The starting design was an 87-residue helical minibinder against a NUDIX hydrolase from Alphaproteobacteria. Every structure and effect on binding described here was computed rather than measured.

Target sequence: MKALGLPRRGNSLLVAEVRADDGRLKGVRPLGGSVAFGERVEDALIREFREELGVTVSVLGGPRVMENIFTHEGQVGHEVLFLFPVALPPGLFDGPERFVFHEDSGTACVARWCDLDGLDVPGGPDLFPAGLKARLRDAWDAEP

Starting binder: MVEFMMSVYRRYPKRFFQTLQLVLMQIGTSPELYNEFVDVETDPDATVADVRRFVEKAYREYFAPNPAAAALLVSMLREAAAEEDNR

This is the structural model for those sequences.
Amino acid sequence: MKALGLPRRGNSLLVAEVRADDGRLKGVRPLGGSVAFGERVEDALIREFREELGVTVSVLGGPRVMENIFTHEGQVGHEVLFLFPVALPPGLFDGPERFVFHEDSGTACVARWCDLDGLDVPGGPDLFPAGLKARLRDAWDAEP
Amino acid sequence: MVEFMMSVYRRYPKRFFQTLQLVLMQIGTSPELYNEFVDVETDPDATVADVRRFVEKAYREYFAPNPAAAALLVSMLREAAAEEDNR
């Protein structure tokens, strides 16, 4: 299970770059991480943002649930994803273009604001997991 | 201040970079200094000497002329280090 945060700024989503071992950009993904055994999914979300970015996010609503079936290094993965709308601390993430965090492996990762319309299109990065853009579009069009 | 920053970096490198990033974001700095920070943090070949060189430059060019920013960074690094010491 993973808990993923979806900070929104207008039509843009804060995403992390996903890179291959050779450094090639494969696409982008939401920030968040695995839910620990016995941990509530909302608490996991808040903990992941504290660990990775050093900030406390506000959870703006209940999660949407999504399955993710993928192949990694010849093995099929199957995950349940809890997608939370969140707010970042006001003004803190508005200035710089790039933000850095470290994965559990110690690898530095780059996060950035990406316009949702520029994802999953020719010339733009793919948004992982597949199908997330459509779910976000539906959710964002339904909100006031 | 440089030696204090380097002592936190050596003990808790992830928290050091995270805390420095938040200060640079919160108070603001030149785009050039911020981009240099990102380059050091994301460079897999960066050495302790490379980090020290950046820390010395950031002190000289940004924190020494900005006592409020320097005080904020010291306070946040002390808090971060204390939290790590208690884990």

Binder helices 2 and 3 lay against the target strand carrying R98, F99, V100 and H102. Helix 2 also reached the target's loop residues L92 and F93 and a helix end around E51 to G54.

## Variant 1: E41A

Binder E41, in helix 3, touched target V100 and hydrogen-bonded to H102. Scoring placed E41A far above the starting design, and the edit was kept. Alanine retained only the V100 contact, suggesting that holding a carboxylate beside this hydrophobic spot cost more than its hydrogen bond repaid.

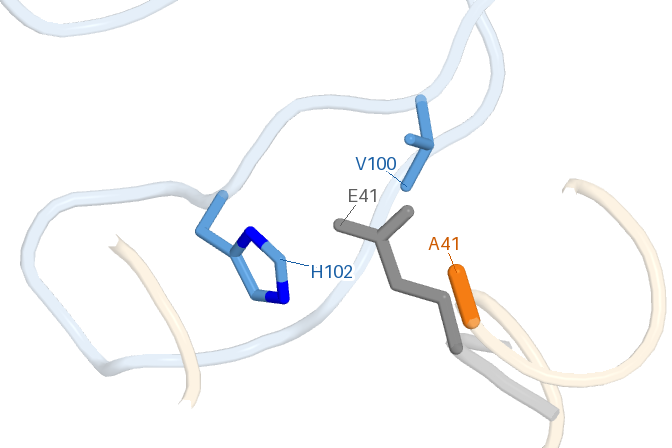
E41A beside target V100 and H102, with the old side chain gray, the new one orange and target residues blue. Throughout, dashed lines are the polar contacts of just the one model drawn; only those that persist from model to model count as bonds in the text.

## Variant 2: Q21V

Binder Q21, in helix 2, lay against target F99 and V100 and hydrogen-bonded to the V100 backbone. With Q21V, the predicted interaction was greatly weakened. No reliable bound arrangement emerged; valine presumably lacked the reach and polar tip to engage the strand.

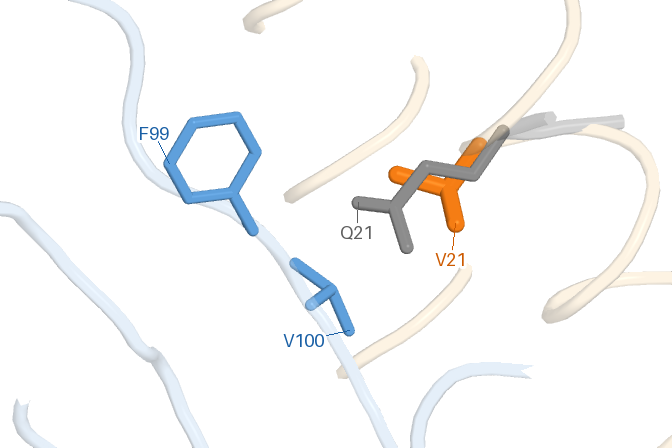
Q21V with target F99 and V100.

## Variant 3: K14M

Binder K14, in helix 2, rested on target H102. With K14M, the binder was predicted to bind about as well as before, and lysine stayed. Methionine touched target H102 and G106, while binder M25 lost target P96. The positive charge seemed dispensable.

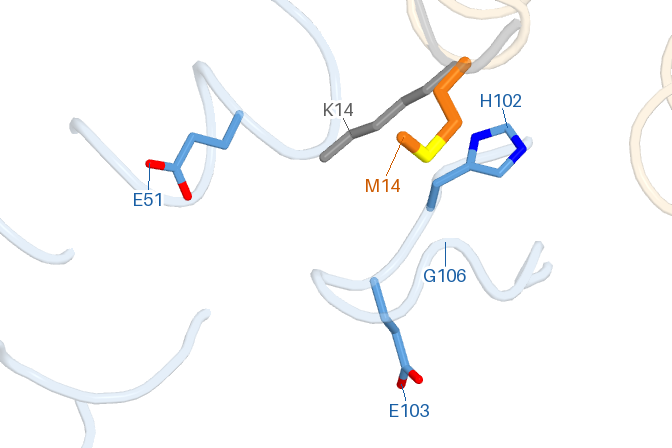
K14M with target E51, H102, E103 and G106.

## Variant 4: Y34K

Binder Y34, in helix 3, covered target P96 and hydrogen-bonded to the R98 backbone. The computed outcome of Y34K was a large loss. Lysine traded those contacts for a salt bridge to target E97, and the binder's A41 backbone bonded to target H102. These polar gains apparently could not replace hydrophobic cover on the proline.

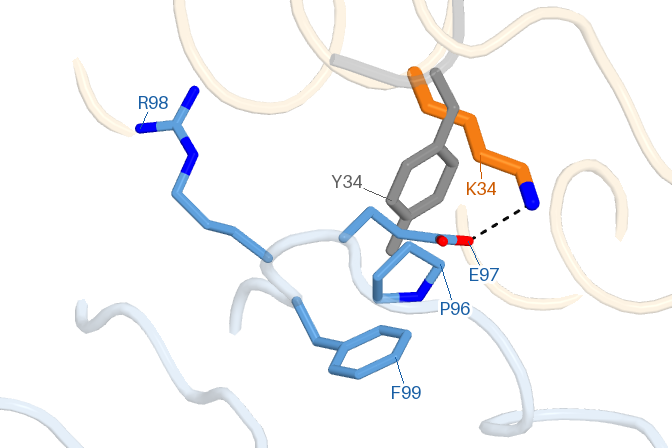
Y34K with target P96, E97, R98 and F99.

## Variant 5: L22S

Binder L22, in helix 2, sat against target G54. In predicted binding, the best design so far had the advantage over L22S. Serine only grazed target L92. Binder K14 and T42 gained contacts, but binder F17 lost target H102 and binder Q18 lost target L53. Glycine leaves the backbone accessible, and leucine probably covered it better than a small polar residue could.

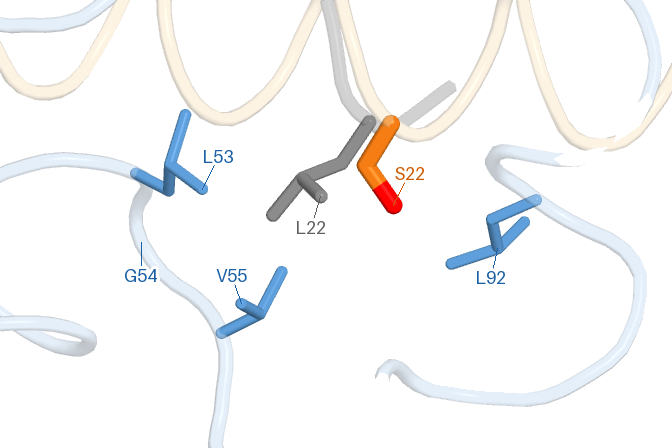
L22S with target L53, G54, V55 and L92.

## Variant 6: D39N

Binder D39, in helix 3, formed a salt bridge with target R98. D39N scored level with the best design so far and was not kept. Asparagine hardly reached the arginine, and binder M25 lost target P96. The bridge likely added little, as is common where water competes for the charges.

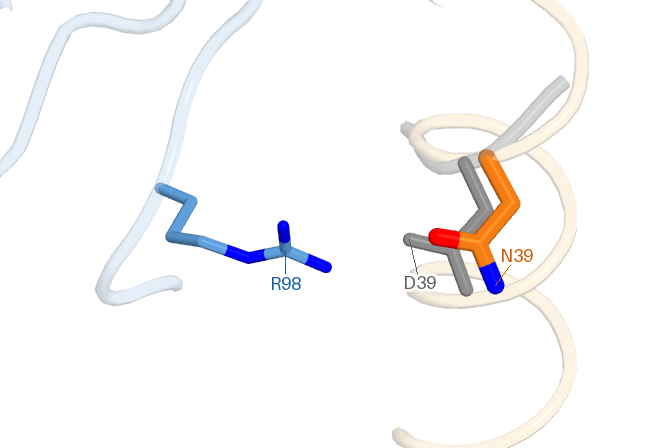
D39N with target R98.

## Variant 7: K14D/M25L/F37R/A41Q

Binder K14 touched target H102, binder M25 nestled among target L92, F93, P96 and F99, and binder F37 and A41 met target V100. In this variant, the modelled interaction was much weaker. No dependable pose was found. Crowding polar groups around the valine may have hurt, but no single edit could be blamed.

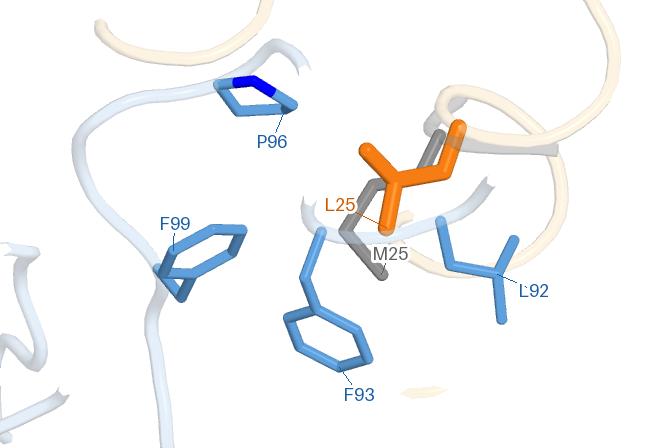
M25L with target L92, F93, P96 and F99, the variant laid onto the earlier design's pose.

## Variant 8: F17I

Binder F17, in helix 2, leaned on target H102. With F17I, the binder was predicted to bind better, and the edit joined E41A. Isoleucine touched both target H102 and V100, so its branched shape probably suited the strand better than a flat ring.

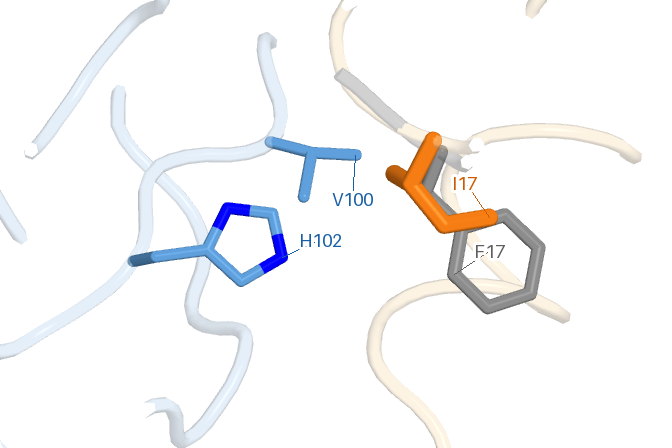
F17I with target V100 and H102.

## Variant 9: M25L

Binder M25, in helix 2, occupied the target's hydrophobic patch of L92, F93, P96 and F99. M25L brought essentially no change in computed engagement, and methionine stayed. Leucine reached the same residues, apparently an equivalent nonpolar filler.

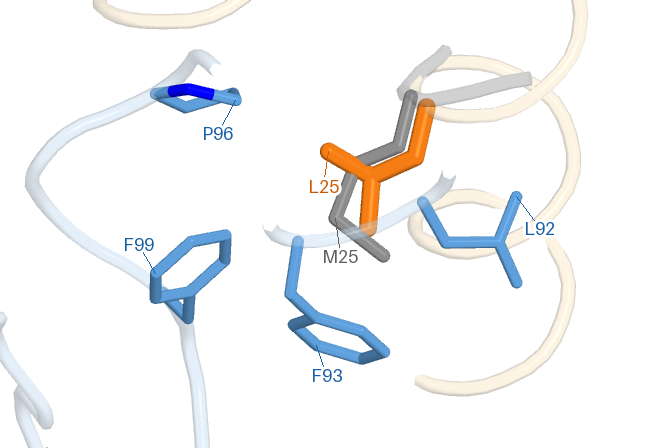
M25L with target L92, F93, P96 and F99.

## Variant 10: K14R/M25I/Y34F/N35G

Binder K14 touched target H102, binder M25 and Y34 shared the hydrophobic patch, and binder N35 brushed target R98. Scoring put this combination below the best design so far. Arginine and glycine kept the old contacts, isoleucine lost target P96, and phenylalanine gained target F99 but lost the R98 backbone bond. Binder L22 gained contacts, while binder Q26 lost target L92. A poorer fit at the patch was plausible, though no edit was isolated.

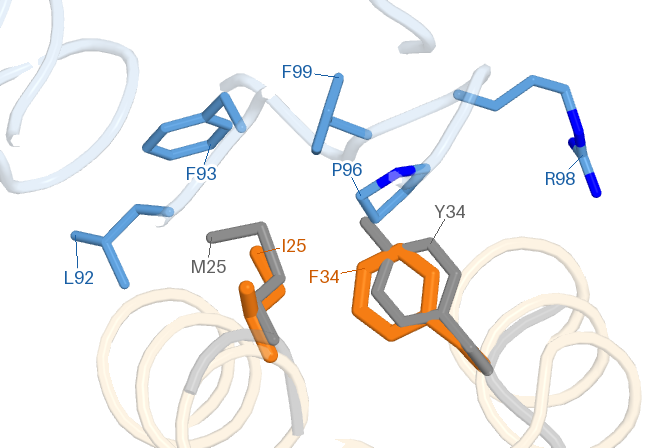
M25I/Y34F with target L92, F93, P96, R98 and F99.

## Variant 11: Q21R

Binder Q21 contacted target F99 and V100, bonding to the latter's backbone. Against Q21R, predicted binding strongly favored the best design so far. Arginine kept those contacts and added packing and a backbone hydrogen bond at target L53, while binder Q26 lost target L92. The contacts did not explain so large a drop; burying a bulky charge may have been costly.

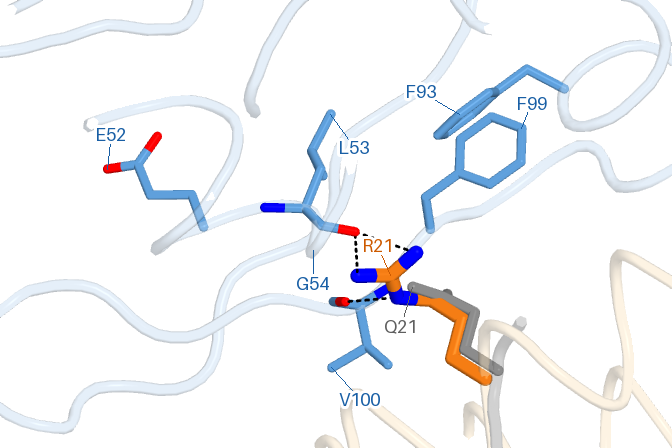
Q21R with target L53, F99, V100 and nearby residues.

## Variant 12: V23F/M25L/D39E/V48E

Binder V23 and V48 had no lasting target contact, binder M25 filled the hydrophobic patch, and binder D39 paired with target R98. The predicted interaction was preserved, and the edits were not kept. Leucine held the patch, glutamate 39 held the salt bridge, and the other two stayed off the target. The interface edits were probably too conservative to matter.

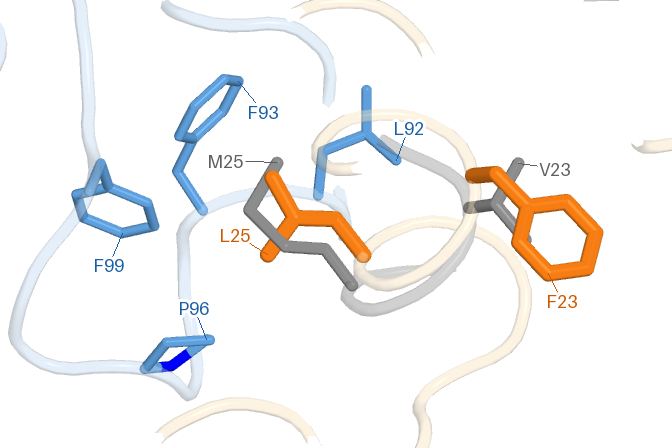
M25L/V23F with target L92, F93, P96 and F99.

## Variant 13: K14S/Q18Y/V38A/A41Q

Binder Q18 bonded to the target's E51 backbone and lay against L53 and G54, while binder K14, V38 and A41 lined the target strand. With these edits, the binder was expected to bind far worse. It could not be placed with confidence. Disturbing both areas at once may have been too much, but individual effects were unresolved.

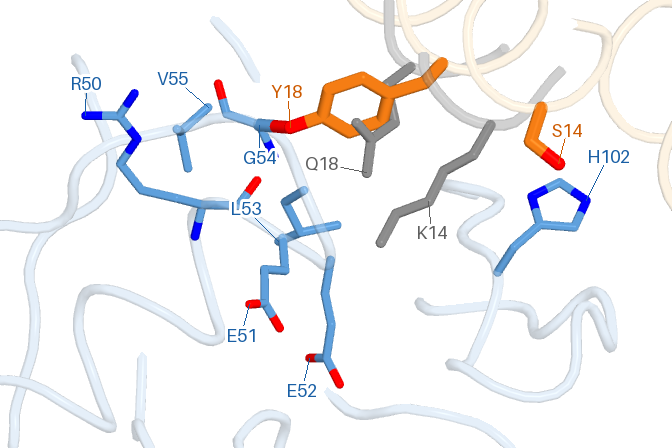
Q18Y/K14S with target R50 through V55 and H102.

## Variant 14: F37N

Binder F37, in helix 3, touched target V100. F37N left computed engagement about unchanged and was not kept. Asparagine made no persistent contact, while binder Q18 gained a bond to the target's E52 backbone. Other binder residues around the valine may have made the ring redundant.

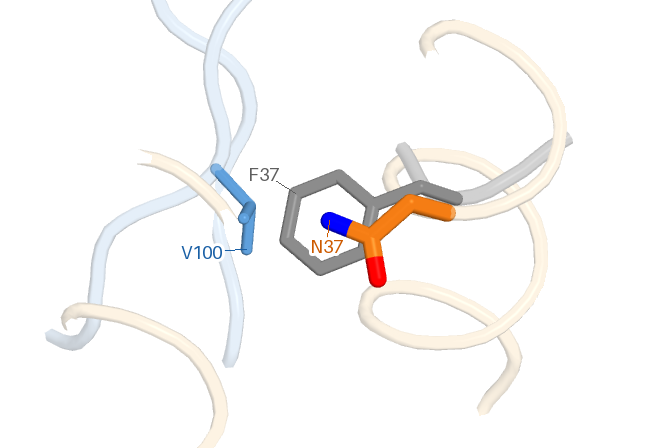
F37N with target V100.

## Variant 15: Y34M

Binder Y34 rested on target P96 and bonded to the R98 backbone. Y34M roughly tied the best design so far in predicted binding, and tyrosine stayed. Methionine kept the proline contact without the bond. Binder V38 gained target F99, and binder Q18 lost target L53 and G54. Nonpolar cover seemed to matter more than the hydroxyl.

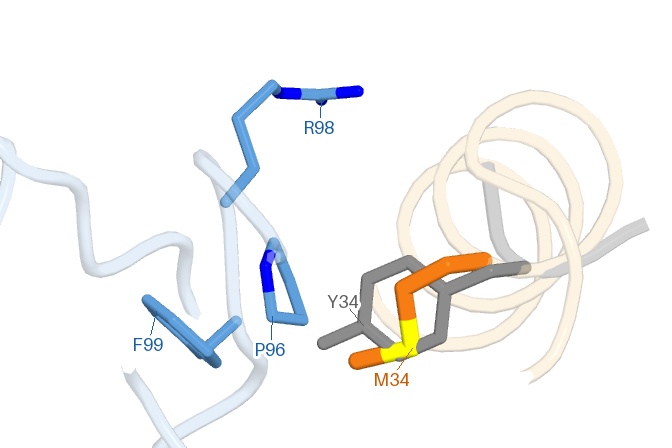
Y34M with target P96, R98 and F99.

## Variant 16: M25L/T29V/Y34L/A69N

Binder M25 and Y34 sat on the hydrophobic patch, while binder T29, in a loop, and A69, in helix 5, made no stable target contact. Scoring placed this variant above the best design so far, and all four edits were kept.

Binder L25 held the patch, L34 covered target P96, and the other two remained off the target. Binder Q18 gained a bond to the target's E52 backbone and binder V38 reached target F99, while binder Q21 and Q26 lost packing against target V100 and L92, respectively. The helices may have settled more favorably, but M25L alone had been neutral and the other edits were never isolated.

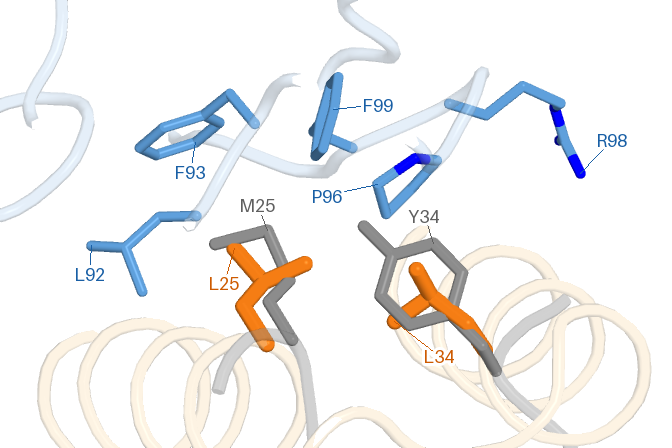
M25L/Y34L with target L92, F93, P96, R98 and F99.

## What this target wants from a binder

The best design overall carried F17I/M25L/T29V/Y34L/E41A/A69N. It had a confidently modelled interface and was predicted to bind far better than the start.

Final binder: MVEFMMSVYRRYPKRFIQTLQLVLLQIGVSPELLNEFVDVATDPDATVADVRRFVEKAYREYFAPNPANAALLVSMLREAAAEEDNR

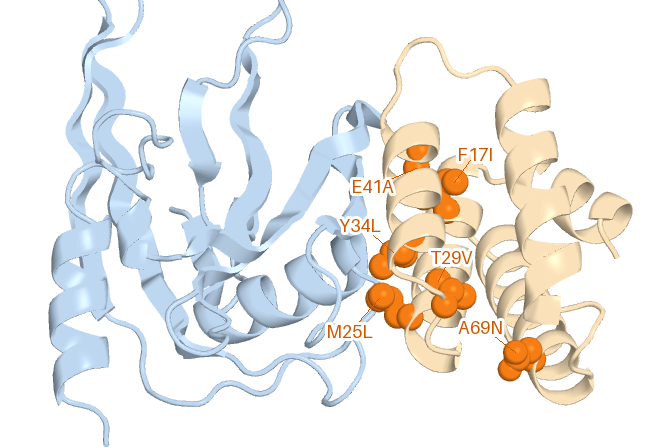
The final complex, with the target pale blue, the binder pale orange and side chains that differ from the start as orange spheres.

The predictions favored nonpolar cover on the target's strand and adjoining loop: alanine at binder position 41 and isoleucine at 17 against target V100, leucine or methionine at 25 in the hydrophobic patch, and tyrosine, methionine or (tested only in combination) leucine at 34 over target P96. They also favored glutamine at binder position 21, bonded to the target's V100 backbone, and leucine at 22 over target G54. Binder Q18 and V38 were part of this interface too, though neither was edited alone.

On the binder, K14, F37 and D39 each tolerated a substitution. The predictions argued against glutamate at 41, lysine at 34, arginine or valine at 21, and serine at 22, even where such a residue offered an extra hydrogen bond or salt bridge.